# Antibody design review: a DUF2794 domain-containing protein

The target is a DUF2794 domain-containing protein from Alphaproteobacteria.

Target sequence: MKKLKLIINNDKRNFTKNTFFVKKEMQTILNLYAKMVSSGQWKDYGLSIGPKEVSFDFYQRSSDKPVYKILKNFSPKHDNEKFLLKDKNGFIIERSSNLNLLIKKRNWLKLKTVG

Starting antibody Fv: VH: EVQLVESGGGLVQPGGSLRLSCAASGFYVEFFSMNWVRQAPGKGLEWVGEITPKVKGSTTHYAESVKGRFTISRDDSKNSLYLQMNSLKTEDTAVYYCARIPSGRGGGGGMNLPQAPWGQGTTVTVSS VL: DIVMTQTPLSLSVTPGQPASISCKSSQSVLYGSRHTYLNWVLQKPGQSPQRLIYEVSNRSSGVPDRFSGSGSGTDFTLKISRVEAEDVGVYYCMQSYGNPTFGQGTKLEIK

A model of the two together, with the target as the first chain:
């Protein structure tokens, strides 16, 4: 009897150092997510996995688009593009070679609702 | 390689205890909702319980049929999940699987991950 | 808990012919406006369960495109456009909106 082995054998999306976030990066990103959920600004997150990058996608209430993405690039053209923060339109609003610095460049808890 | 491997099944008398283990590789269990699911002989799949990600407080939730008797825990340093089963009954006889199943309370539209690993199962037999 | 009801509970299909399995949930499994926690799981004879479809219609890695899922609200369908011998097994719908619950299973056999 055959399993669906093609999933494992052909799957580029292993959670390894070269194709995913490392443990400390996961901790850093999910700590931000937890703060933003506690403040009521975010409701959920998703993961997007591609051949050259992975991202955390963050969602507010009824939106079907992420409001922010934190992306790790495995083949950046410049070292400061290893980590990117993108807005809902795909524009890069922060970049860094260091994930902690990427996150600290913004005051996340002071983000305002436009009223 | 994403993989889950259960162990610790065996034969036990009613009222006894047993501890199942689930070793994960290819991902870190602390970041995902992890579940135990069982299948009695000739029957369908029945959810047993969940432990939520560390960022969600590692809360545990159980099916009514096992609540108070079974305890789920996770050891992040060993990347392993455990099921402590106490006061076992003959109706607990089943193959026990661990699985990464994204849930509403576990958060993380981790639903967009294309892999959803299940282990191969470990058999628990509760009989006099 | 959310009750998942599958029909039929058994299918006997000639190879090359289509198959369809219905699943109804006792309440909505839509989280917010965008995540429907409805999955299809296949257990082949002698094997552990494997997820085929997530969020109603998305195929897991390596799942052939002859498998498709659809539905909304509380009514969901898994279709196999051309059944092959390797498709034999028990198909479960499963929700994970709340405590995960499974349908009764649909056993697919070859005529």
């Amino acid at each position: 009897m055959k399993k669906l082995k093609l999933i494992i054998n052909n799957d580029k999306r292993n959670f390894t150092k070269n194709t995913f976030f490392v443990k400390k990066e996961m901790q850093t990103i999910l700590n931000l997510y937890a703060k933003m959920v506690s403040s009521g600004q975010w409701k959920d997150y998703g993961l997007s996995i591609g051949p050259k990058e992975v991202s955390f996608d963050f969602y507010q209430r009824s939106s079907d688009k992420p409001v922010y993405k934190i992306l790790k690039n495995f083949s950046p053209k410049h070292d400061n593009e290893k980590f990117l923060l993108k807005d809902k339109n795909g524009f890069i609003i922060e970049r860094s070679s260091n994930l902690n610095l990427l996150i600290k460049k913004r005051n996340w808890l002071k983000l305002k609702t436009v009223g | 390689e994403v993989q889950l491997v259960e162990s610790g099944g065996g034969l036990v008398q009613p009222g006894g205890s047993l501890r199942l283990s689930c070793a994960a590789s290819g991902f870190y269990v602390e970041f995902f909702s992890m579940n135990w699911v069982r299948q009695a002989p000739g029957k369908g799949l029945e959810w047993v319980g969940e432990i939520t990600p560390k960022v969600k407080g590692s809360t545990t939730h159980y099916a009514e049929s096992v609540k108070g008797r079974f305890t789920i825990s996770r050891d992040d340093s060993k990347n392993s999940l455990y099921l402590q089963m106490n006061s076992l009954k003959t109706e607990d006889t089943a193959v026990y699987y661990c699985a990464r199943i994204p849930s509403g309370r576990g958060g993380g539209g981790g639903m967009n991950l294309p892999q959803a690993p299940w282990g191969q199962g470990t058999t628990v037999t509760v009989s006099s | 808990d959310i009750v998942m009801t599958q029909t039929p509970l058994s299918l006997s299909v000639t190879p090359g012919q289509p198959a369809s399995i219905s699943c109804k949930s006792s309440q909505s499994v839509l989280y917010g406006s965008r995540h429907t926690y409805l999955n299809w799981v296949l257990q082949k004879p002698g094997q552990s369960p494997q997820r085929l479809i997530y969020e109603v219609s998305n195929r897991s890695s390596g799942v052939p495109d002859r498998f498709s899922g659809s539905g909304s609200g509380t009514d969901f369908t898994l279709k196999i456009s051309r059944v092959e011998a390797e498709d034999v097994g028990v198909y479960y719908c499963m929700q994970s909106y709340g405590n995960p619950t499974f349908g009764q299973g649909t056993k697919l056999e070859i005529k």

All structures and effects on binding here are computed, not measured, and reflect how a structure prediction model judges the interface.

## Light CDR1

The first mutant changes light serine 33 to asparagine (numbering runs sequentially along each chain). The serine has no stable contact with the target. Predicted affinity is essentially unchanged, so the starting design remains the current lead. Light Asn33 hydrogen-bonds to the backbone of target Ser62 in a shifted pose, apparently to little benefit.

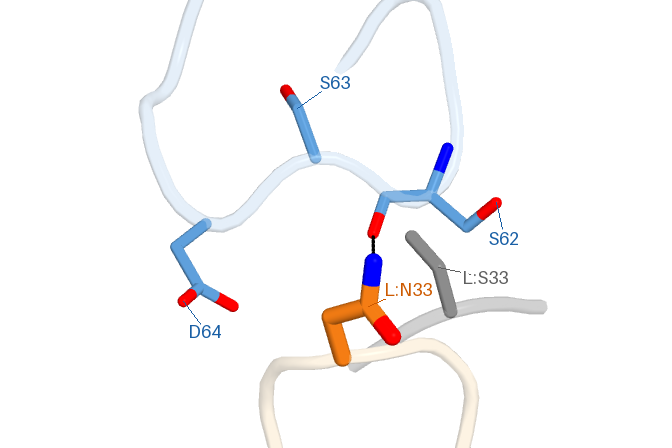
Light serine 33 (gray) to asparagine (orange), with target Ser62, Ser63 and Asp64 in blue. These views use one predicted model apiece and draw its polar contacts as dashes; the text counts only contacts that most of the models share.

## Heavy CDR3 and CDR1

Heavy asparagine 112 to aspartate alters a residue that grazes target Leu47 and Ser48. The result is a predicted loss. The aspartate only brushes target Ile49, and its charge may be poorly accommodated beside this largely nonpolar strand.

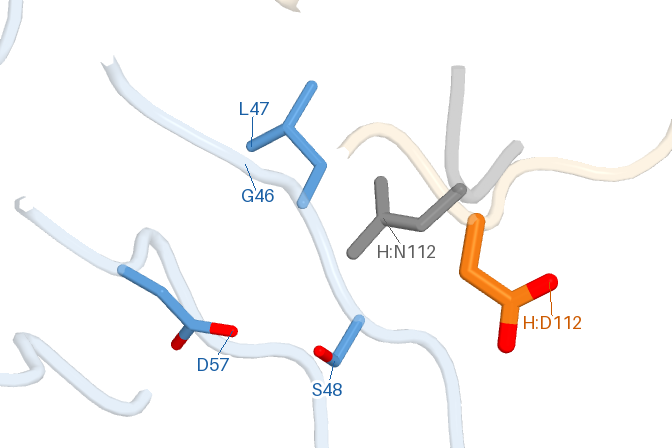
Heavy asparagine 112 to aspartate, with target Gly46, Leu47, Ser48 and Asp57.

Heavy phenylalanine 27 to glycine removes a ring with no consistent target contact. This is expected to reduce affinity. Glycine makes no steady contact either, so contacts do not explain the loss, though the ring may support the loop's shape.

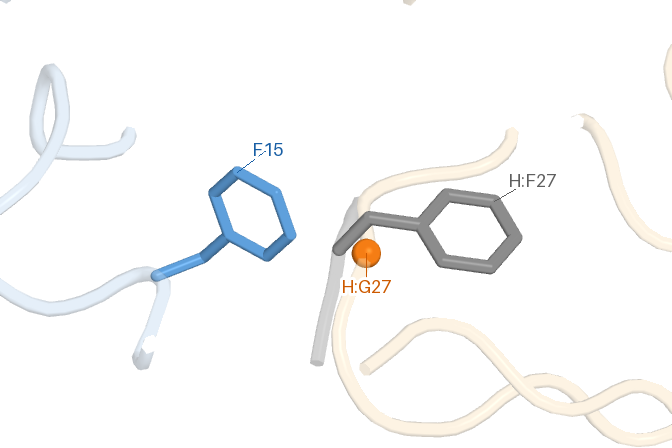
Heavy phenylalanine 27 to glycine, with target Phe15.

Heavy asparagine 112 to tryptophan returns to the position skimming target Leu47 and Ser48. A large predicted loss follows. The complex can no longer be modelled with confidence, so a lack of room for the bulky ring is only a guess.

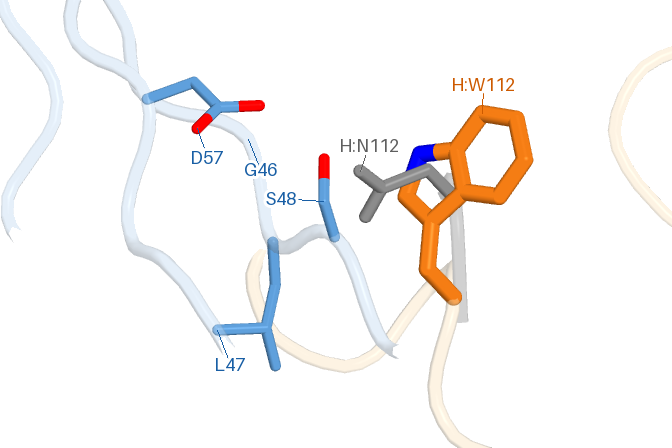
Heavy asparagine 112 to tryptophan, with target Gly46, Leu47, Ser48 and Asp57.

Heavy glycine 108 to tryptophan adds a side chain where the loop lightly meets target Asp44 and Tyr45. The prediction is neutral, and the current lead stays. The ring rests on target Gly46, but the pose moves and heavy Leu113 leaves target Leu47, perhaps cancelling any benefit.

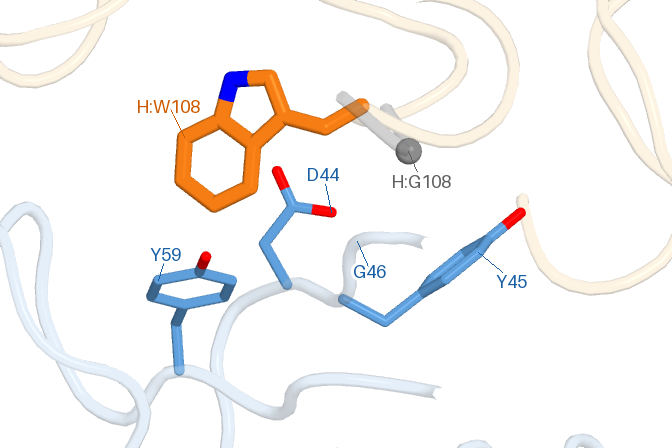
Heavy glycine 108 to tryptophan, with target Asp44, Tyr45, Gly46 and Tyr59, and the old binder laid onto the new pose.

Heavy glutamine 115 to glutamate puts a charge on a residue in marginal contact with target Ile7. Expected affinity holds level, and the replacement is not kept. The glutamate has no steady partner, while heavy Met111 settles against target Tyr45 in a shifted pose. Neither side chain at 115 seems to contribute much.

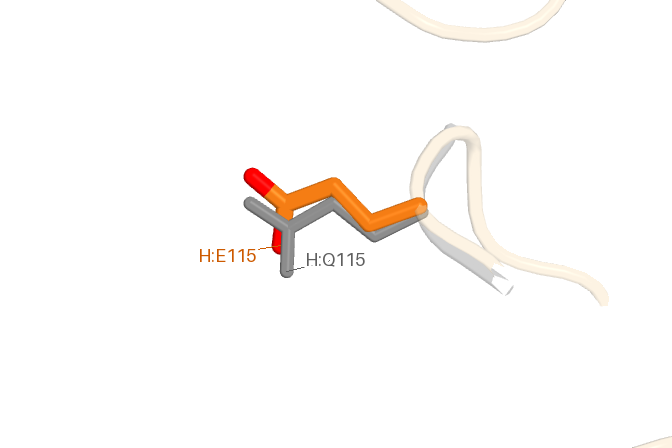
Heavy glutamine 115 to glutamate, with no target residue near enough to draw.

Heavy glutamate 30 to arginine reverses the charge of a residue salt-bridged to target Lys23. It is expected to reduce affinity sharply. No reliable pose emerges, but trading attraction to the lysine for repulsion is a likely cause.

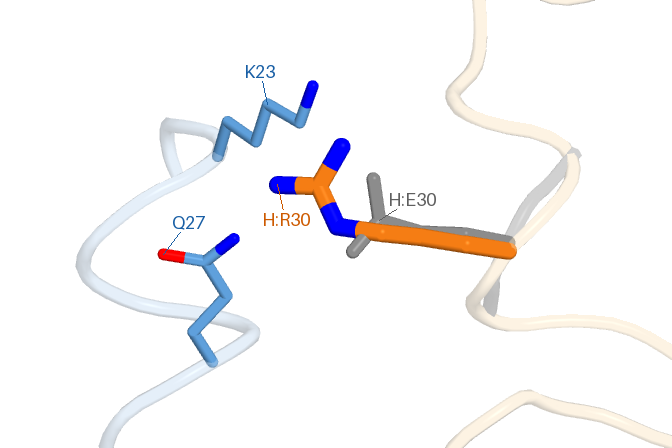
Heavy glutamate 30 to arginine, laid onto the earlier pose, with target Lys23 and Gln27.

Heavy tyrosine 28 to aspartate replaces a ring lying against that same target lysine. This is a predicted gain, and the mutant becomes the current lead. Heavy Asp28 keeps the packing and adds a salt bridge to target Lys23. The charge pairing probably outweighs the contact between heavy Leu113 and target Leu47, which is lost as the pose shifts.

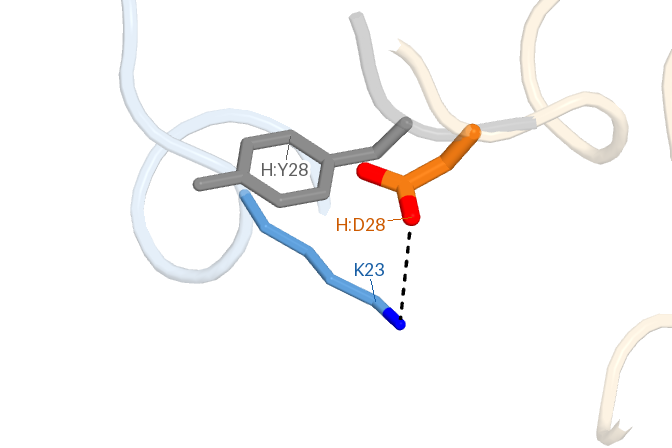
Heavy tyrosine 28 to aspartate, with target Lys23.

Heavy glycine 104 to proline changes a loop residue with no regular target partner. The replacement is expected to enhance affinity and joins heavy Asp28 in the current lead. Proline merely grazes target Asp44, but the pose adjusts. Heavy Gly106 and Gly108 gain backbone hydrogen bonds to target Tyr45 and Asp44 respectively, and heavy Pro114 meets target Ile49. Proline's restricted backbone may organize this glycine-rich loop along the target strand.

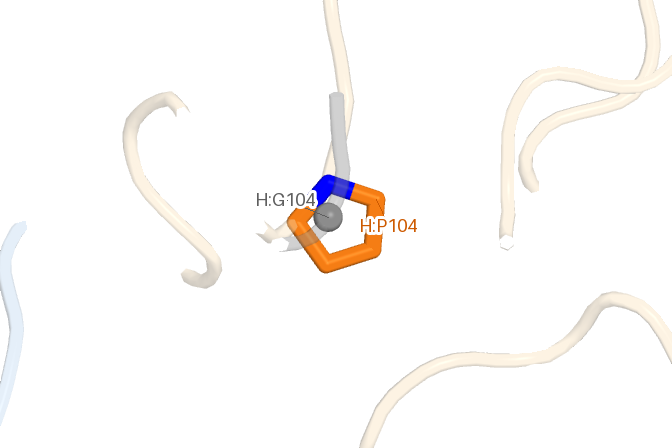
Heavy glycine 104 to proline, with no target residue near enough to draw.

## Heavy CDR2

Heavy lysine 56 to valine replaces a side chain that, in the current lead, hydrogen-bonds to target Tyr33, forms a salt bridge with target Asp44 and lies against target Tyr45. The outcome is a predicted loss. Valine holds none of these contacts. In the altered pose, heavy Val55 leaves both tyrosines and heavy Gly106 loses its hydrogen bond. New contacts, from heavy Met111 to target Met26 and Phe56 and from light Arg34 to target Asp44, apparently cannot compensate.

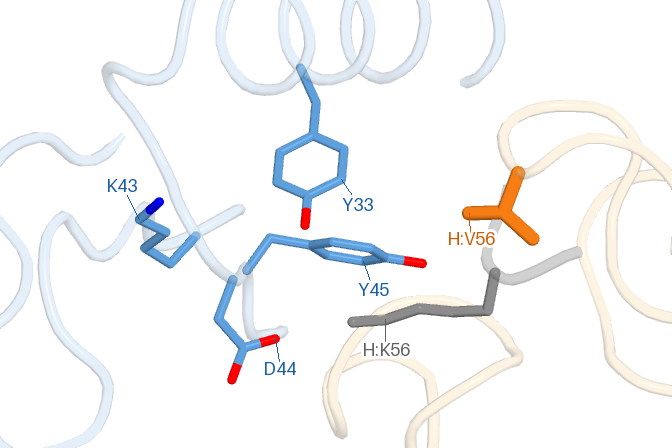
Heavy lysine 56 to valine, with target Tyr33, Lys43, Asp44 and Tyr45.

Heavy valine 55 to lysine changes a residue nestled against target Leu30, Tyr33 and Tyr45. The predicted loss is large. Lysine still reaches target Leu30 and hydrogen-bonds to target Asn31, but leaves the tyrosines. The pose shifts, breaking the heavy Asp28 salt bridge and the hydrogen bonds from heavy Lys56 and Gly106. This hydrophobic patch probably suits a compact, uncharged side chain.

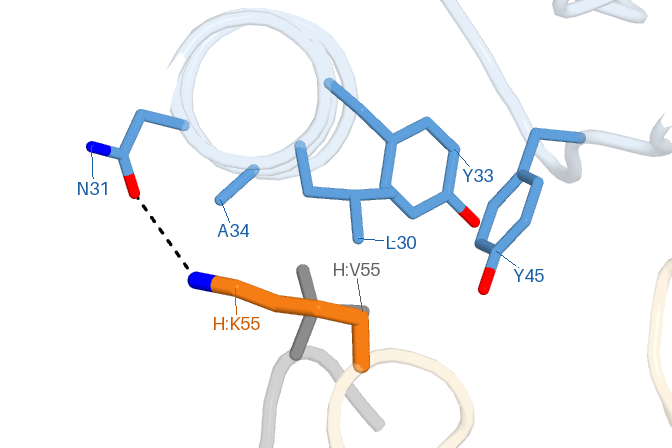
Heavy valine 55 to lysine, with target Leu30, Asn31, Tyr33, Ala34 and Tyr45.

Heavy lysine 56 to methionine revisits the partner of target Tyr33, Asp44 and Tyr45. It is expected to reduce affinity. Methionine only brushes target Tyr33. As with valine, heavy Val55 and Gly106 lose their tyrosine contacts while light Arg34 pairs with target Asp44. Since short and long nonpolar residues both fall behind, lysine's charged tip likely matters.

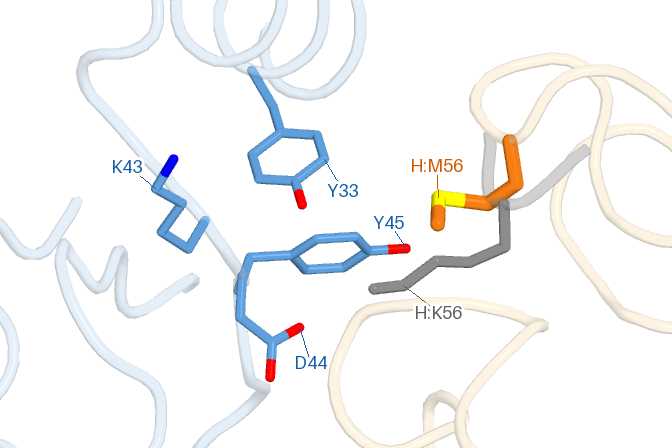
Heavy lysine 56 to methionine, with target Tyr33, Lys43, Asp44 and Tyr45.

## Heavy CDR3 and light CDR1

Heavy asparagine 112 to glutamine lengthens a residue that now just reaches target Ile49. A predicted loss results. Glutamine keeps that faint contact, but heavy Pro114 comes away from target Ile49 as the pose moves. Together with aspartate and tryptophan, this suggests the position prefers a short, neutral side chain.

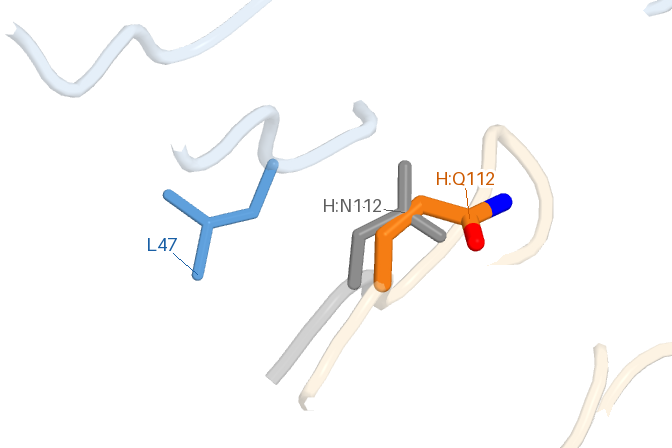
Heavy asparagine 112 to glutamine, with target Leu47.

Light arginine 34 to serine shortens a residue hydrogen-bonded to the backbone of target Asp64. This mutant is expected to enhance affinity and becomes the current lead. Serine has no lasting target contact, but the pose shifts and heavy Met111 gains packing against target Phe56. Removing the arginine may let heavy CDR3 seat better.

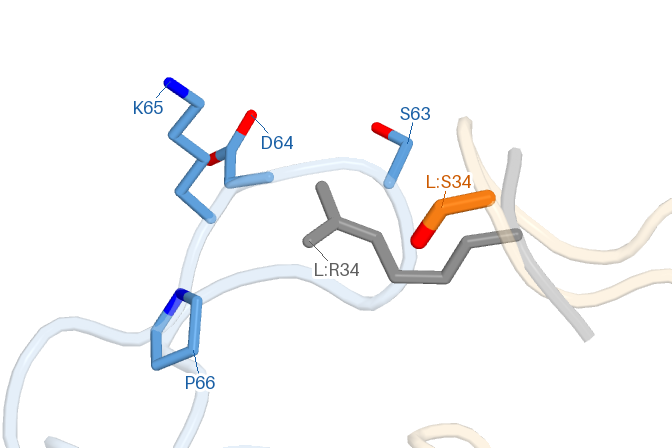
Light arginine 34 to serine, with target Ser63, Asp64, Lys65 and Pro66.

Heavy glycine 107 to glutamine alters a residue that skims target Asp44 and Tyr45. It brings a predicted loss. Glutamine packs against and hydrogen-bonds to target Tyr45, and in the new pose heavy Val2, Phe32 and Lys56 pack against target Phe15, Phe20 and Tyr33 respectively. However, heavy Met111 loses target Tyr45, Gly46 and Phe56, which probably costs more than these additions return.

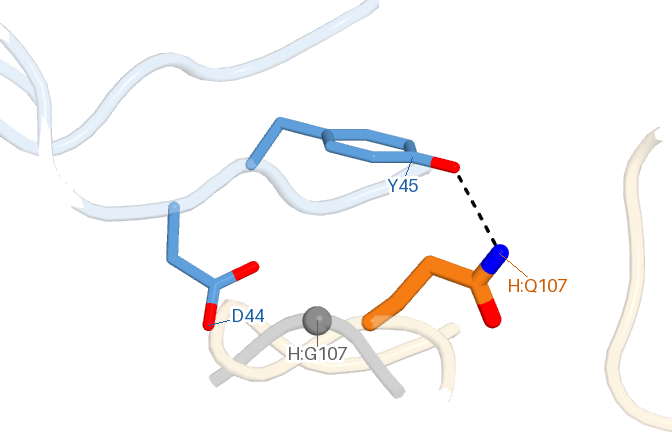
Heavy glycine 107 to glutamine, with target Asp44 and Tyr45.

## The whole interface

The best design in the series combines heavy tyrosine 28 to aspartate, heavy glycine 104 to proline and light arginine 34 to serine. It shows a large predicted gain over the start, with a confidently modelled interface.

Its sequence: VH: EVQLVESGGGLVQPGGSLRLSCAASGFDVEFFSMNWVRQAPGKGLEWVGEITPKVKGSTTHYAESVKGRFTISRDDSKNSLYLQMNSLKTEDTAVYYCARIPSPRGGGGGMNLPQAPWGQGTTVTVSS VL: DIVMTQTPLSLSVTPGQPASISCKSSQSVLYGSSHTYLNWVLQKPGQSPQRLIYEVSNRSSGVPDRFSGSGSGTDFTLKISRVEAEDVGVYYCMQSYGNPTFGQGTKLEIK

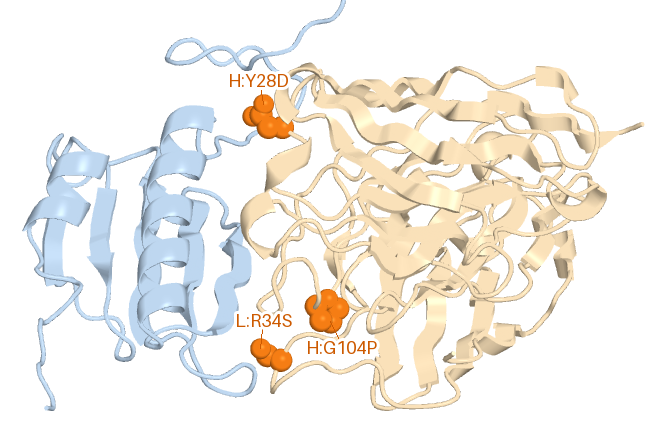
The whole complex, with the target pale blue, the binder pale orange and side chains that differ from the start as orange spheres.

On the target's helical face, the predictions favor acidic residues at heavy 28 and 30 near target Lys23, although the best design's model retains only the packing of heavy Asp28 and neither salt bridge. Aromatic heavy Phe31, never varied, covers target Lys23, Met26, Gln27 and Leu30. Compact, nonpolar heavy Val55 fits against target Leu30, Tyr33 and Tyr45, while positive heavy Lys56 pairs with target Asp44.

Along the target strand, they favor proline at heavy 104 and a glycine-rich stretch in which heavy Gly108, Gly109 and Gly110 form backbone hydrogen bonds with target Asp44, Tyr45 and Leu47. Nonpolar heavy Met111 covers target Tyr45 through Leu47 and Phe56, while heavy Leu113 and Pro114 cover target Phe15 and Ile49. The light chain's role looks modest, with light Tyr31 against target Ser62 and serine preferred to arginine at light 34.

The predictions disfavor positive charge at heavy 30 or 55, nonpolar residues at heavy 56, glycine at heavy 27, larger or acidic residues at heavy 112, and new contacts that come at the expense of heavy Met111.